# Mutating a nanobody against a Roseburia PadR protein

The target is a transcription regulator PadR N-terminal domain-containing protein from unclassified Roseburia.

Target sequence: MSNQDTFKKGSVELLVLALLQESNLYGYQISQLVKERSGNILTIPEGSMYPTLYRLEDKGYISGEKRKIGKRLTRVYYHLEPAGKDYLKELLDSFYTVNKAIERVLNYDAAEQCKNAEGDSNE

Starting nanobody, numbered sequentially along the chain: QVQLQESGGGLVQAGGSLRLSCAASGSTISKYVATWYRQAPGKQREWVATMNTDGGAHYASSVEGRFTLSRDNAKNTVYLQMNSLKPEDTAVYYCNLRRRIDRYWGQGTQVTVSS

However believable they seem, all structures and binding effects here are computed, not measured.

## 1. V33->P

Q: Is the target predicted to be bound less tightly after V33->P?

A: Yes, less tightly. The binder's V33, in CDR1, rests against target D58 and G60, while the proline variant cannot be placed reliably. Proline restricts the backbone and lacks an amide hydrogen, which may distort this region. Valine stays.

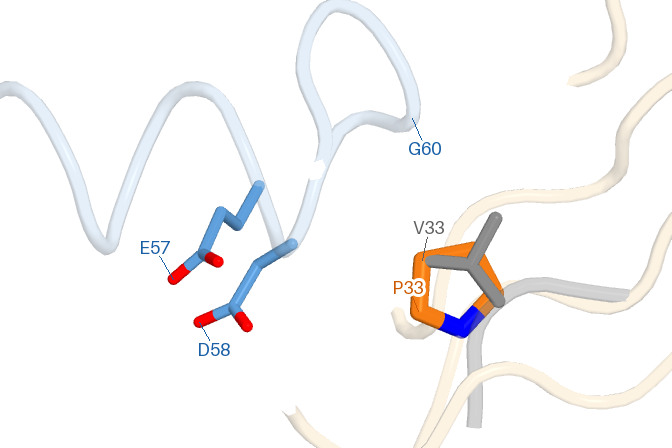
V33->P overlaid on the earlier pose near target E57, D58 and G60, with the old side chain gray, the new one orange and target residues blue. Dashes in these pictures mark polar contacts in a single prediction; the discussion ignores those that don't recur across predictions.

## 2. R103->S

Q: Is R103->S expected to be affinity-enhancing, affinity-reducing or affinity-neutral?

A: Affinity-reducing. In CDR3, R103 hydrogen-bonds to the backbone of G64 on a target strand. With serine the binding arrangement is uncertain, perhaps because it is uncharged and too short to reach. The mutation is dropped.

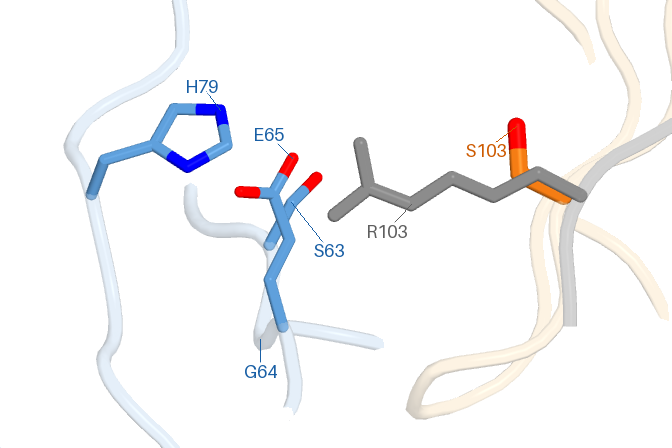
R103->S beside target S63, G64, E65 and H79.

## 3. R100->I

Q: In the prediction, does R100->I undermine what the current lead, still the starting design, does well?

A: Yes, it undermines it. CDR3's R100 lies against target Y54 and forms salt bridges with E57 and D58 on the same helix. Isoleucine cannot pair with these acids, which probably explains why no dependable complex emerges. Arginine remains.

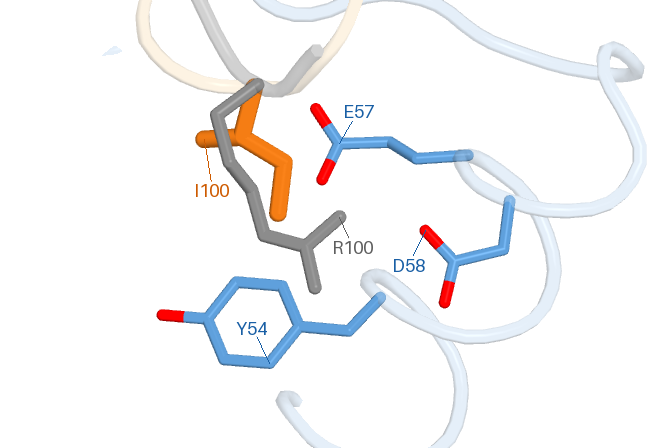
R100->I overlaid on the earlier pose near target Y54, E57 and D58.

## 4. V33->I

Q: Say we introduce V33->I. Gain, loss or no real change in predicted binding?

A: Loss. Isoleucine adds just one carbon, yet valine's fit against target D58 and G60 gives way to an uncertain placement. Together with the proline result, this suggests a snug site with little tolerance for other shapes. We keep V33.

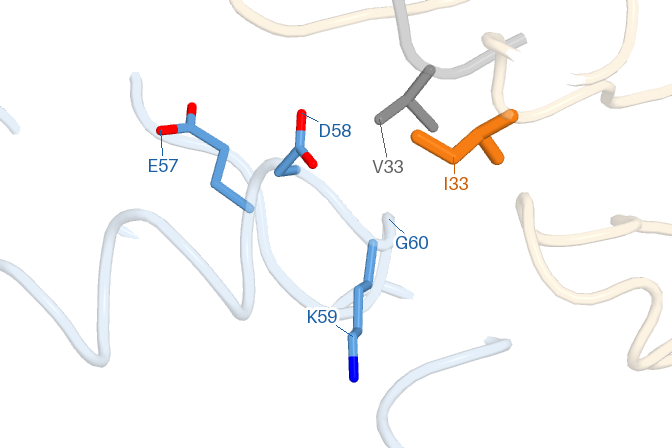
V33->I beside target E57, D58, K59 and G60.

## 5. Y59->S

Q: Does Y59->S leave computed binding increased, decreased or unchanged?

A: Decreased. The binder's Y59, in CDR2, only grazes target D86, and the serine variant has no well-defined position on the target. So faint a contact hardly explains the loss; the ring may instead support the nanobody's own structure. Tyrosine is retained.

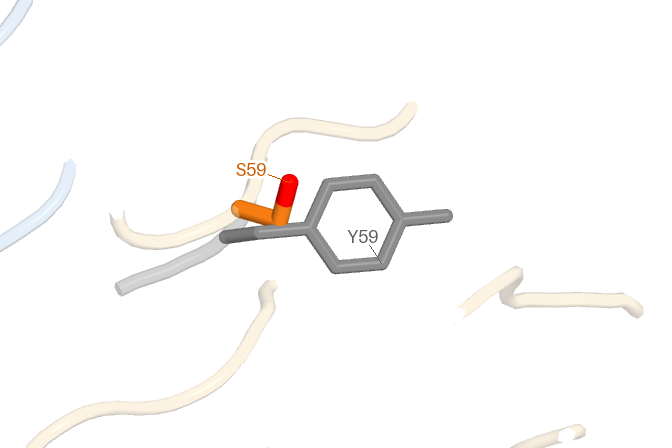
Y59->S, with no target residue close enough to draw.

## 6. R98->G

Q: Should we expect the target to be held less tightly after R98->G?

A: Yes, less tightly. CDR3's R98 presses against target S63, hydrogen-bonds to it and makes a salt bridge with E81. Glycine removes the side chain responsible and may also loosen the loop. The modelled complex becomes unreliable, so R98 stays.

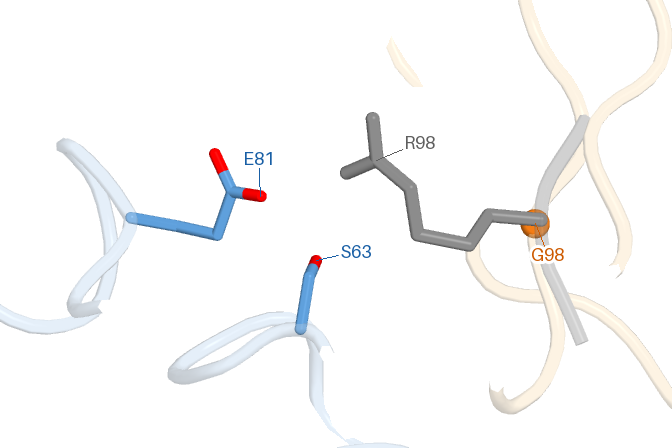
R98->G beside target S63 and E81.

## 7. T53->N

Q: Would the prediction class T53->N as affinity-enhancing, affinity-reducing or affinity-neutral?

A: Affinity-reducing. T53, in CDR2, sits against target D58, and their backbones share a hydrogen bond. The asparagine variant finds no convincing placement. Unlike threonine, asparagine does not branch at its first side-chain carbon, so it may brace the backbone less well. It is discarded.

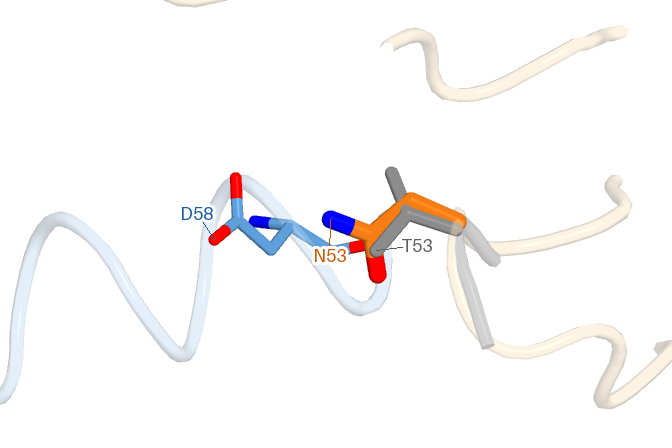
T53->N beside target D58.

## 8. T53->I

Q: Is T53->I predicted to undermine the current lead's hold on the target?

A: No, it builds on it. Isoleucine preserves both the backbone hydrogen bond and the packing with target D58, so the contacts alone do not explain the gain. It plausibly keeps threonine's branched shape while offering more nonpolar surface. This variant becomes the current lead.

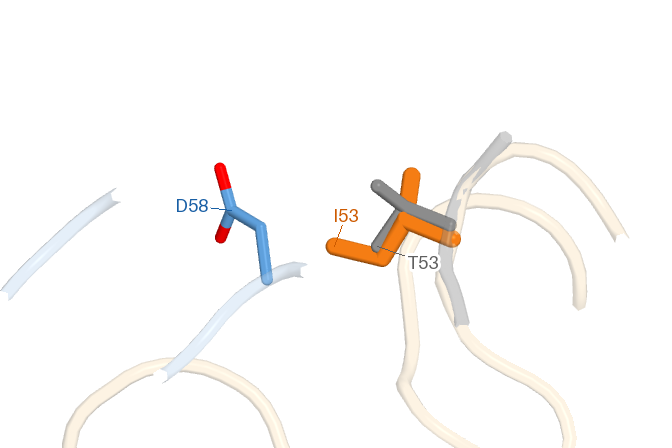
T53->I beside target D58.

## 9. R103->K

Q: Suppose we add R103->K. Gain, loss or no real change in modelled binding?

A: Gain. Arginine's hydrogen bond to the target's G64 backbone gives way to light contact with S63, G64, E65 and H79. These touches do not obviously account for the improvement, but lysine, unlike serine, keeps a long reach and a positive charge near acidic E65. K103 joins I53 in the current lead.

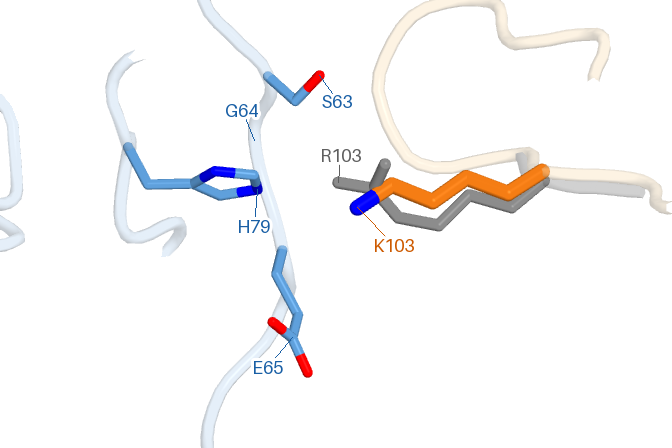
R103->K beside target S63, G64, E65 and H79.

## 10. R100->L

Q: Is predicted binding increased, decreased or unchanged by R100->L?

A: Decreased, and by a lot. Leucine could in principle lie against target Y54, but it cannot replace arginine's salt bridges to E57 and D58, and the model settles on no clear arrangement. As with isoleucine, lost charge is the likely cause. The current lead stands.

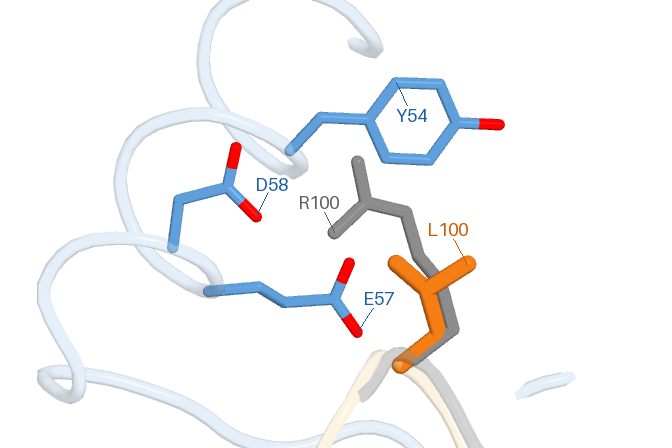
R100->L overlaid on the earlier pose near target Y54, E57 and D58.

## 11. I53->R

Q: Does the model have the target bound less tightly after I53->R?

A: Yes, far less tightly. Arginine might seem a natural partner for target D58, but isoleucine's packing and backbone hydrogen bond there give way to a poorly defined complex. Given the asparagine result too, this position appears to prefer a compact side chain branched near the backbone. I53 stays.

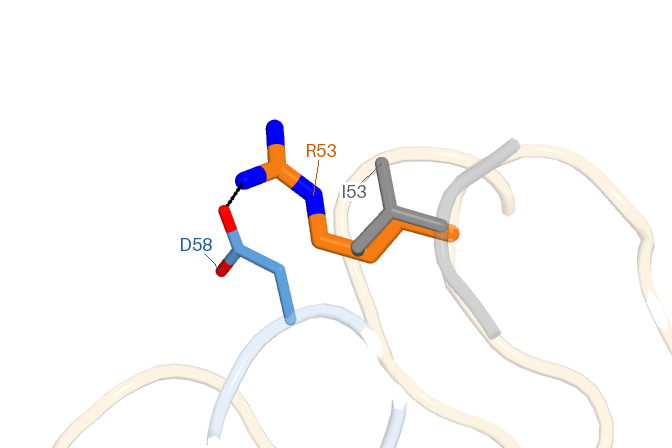
I53->R beside target D58.

## 12. Y59->H

Q: Is Y59->H computed to be affinity-enhancing, affinity-reducing or affinity-neutral?

A: About affinity-neutral. Tyrosine's glancing contact with target D86 disappears, and histidine makes no lasting contact of its own. Since serine fares worse, having a ring here may matter more than reaching the target. The current lead keeps Y59.

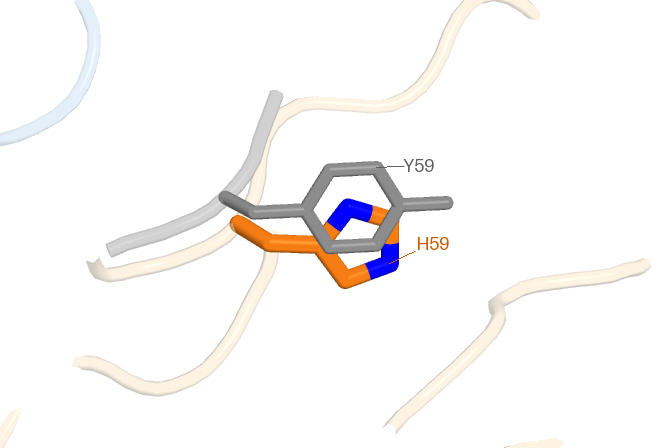
Y59->H, with no target residue near enough to show.

## 13. R100->W

Q: Is R100->W expected to undermine what the current lead does well?

A: Yes, severely. Tryptophan offers a broad ring that might stack on target Y54, but it has no charge for E57 and D58, and its placement is unresolved. Bulk seems no substitute for arginine's salt bridges, so the mutation is rejected.

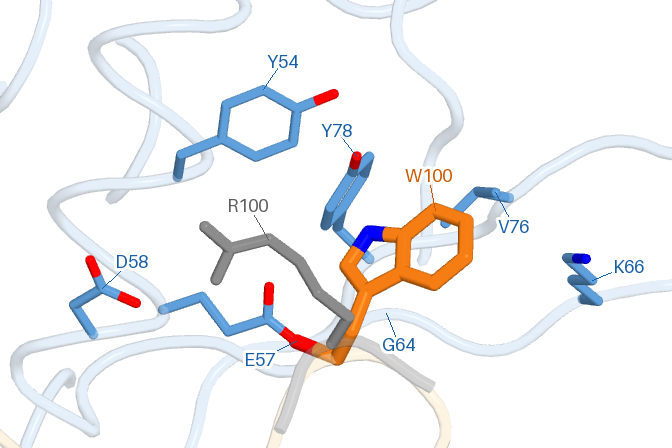
R100->W among target Y54, E57, D58, G64, K66, V76 and Y78.

## 14. R100->M

Q: Say we build in R100->M. Gain, loss or no real change in predicted binding?

A: A large loss. Methionine mimics the long, flexible stem with which arginine meets target Y54, but lacks the charged tip for E57 and D58. Again no trustworthy complex appears, suggesting that reach without charge is insufficient. R100 remains.

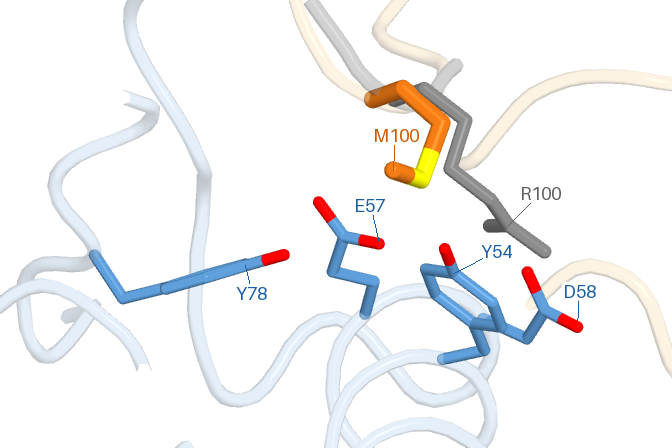
R100->M overlaid on the earlier pose near target Y54, E57, D58 and Y78.

## 15. N52->G

Q: Does N52->G leave modelled binding increased, decreased or unchanged?

A: Greatly increased. CDR2's N52 leans on target K59, whereas glycine just brushes D58 and K59. Lighter contact does not itself explain the gain. Removing the side chain may relieve crowding or let the loop bend to seat neighbouring I53 better. G52 enters the current lead.

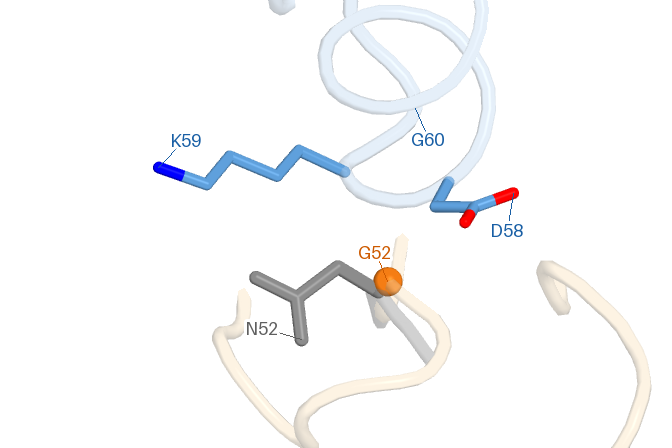
N52->G beside target D58, K59 and G60.

## 16. A34->S

Q: Is the target predicted to be bound less tightly after A34->S?

A: No, about equally tightly. Neither alanine nor serine at this CDR1 position keeps up any contact with the target, so the added hydroxyl probably has little to act on at the interface. Alanine is kept.

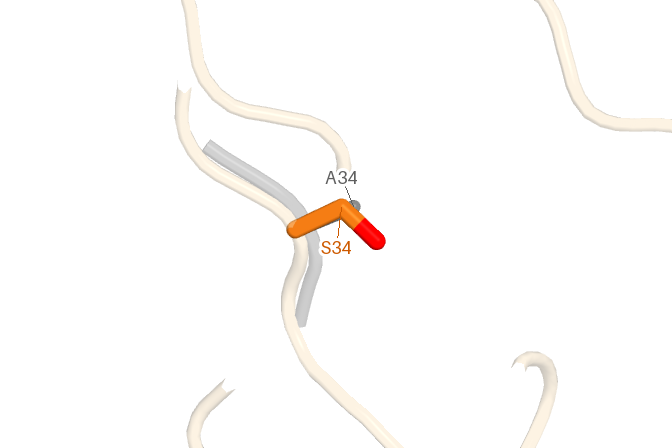
A34->S, with no target residue close enough to draw.

## The final design and what the target favors

The best design carries N52->G/T53->I/R103->K. It is predicted to bind far better than the start, with moderate confidence in the modelled interface.

Final sequence: QVQLQESGGGLVQAGGSLRLSCAASGSTISKYVATWYRQAPGKQREWVATMGIDGGAHYASSVEGRFTLSRDNAKNTVYLQMNSLKPEDTAVYYCNLRRRIDKYWGQGTQVTVSS

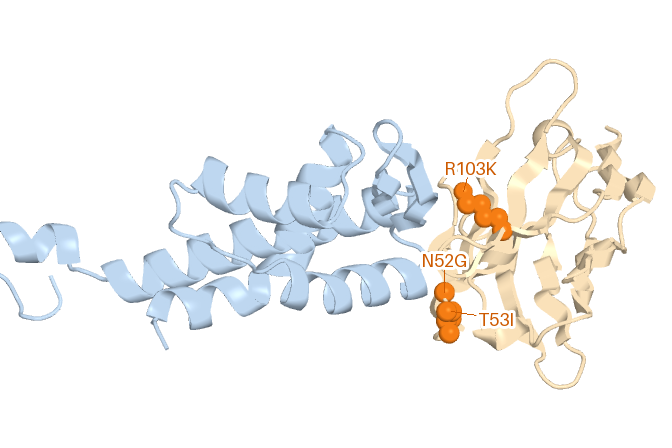
The final complex, with the target pale blue, the binder pale orange and side chains that differ from the start as orange spheres.

The predictions favor long, positively charged side chains in CDR3. The binder's R100 pairs with target E57 and D58 while resting on Y54, and every uncharged replacement tried fares worse. R98 hydrogen-bonds to target S63, though its initial salt bridge to E81 is absent from the final model. There, K103 forms a salt bridge with target E65, and I101 lies against E65 and K66.

Around target D58 to G60, they favor a compact fit: valine at binder position 33, glycine at 52, and isoleucine at 53 with its backbone bonded to D58. The binder's W47 and H58, neither of them varied, complete the interface by covering target Y61, P82 and A83.

The changes to avoid, by these predictions, are removing the charge at binder position 100, stripping 98 or 103 down to a tiny residue, putting proline or isoleucine at 33, placing asparagine or arginine at 53, and trading the ring at 59 for serine.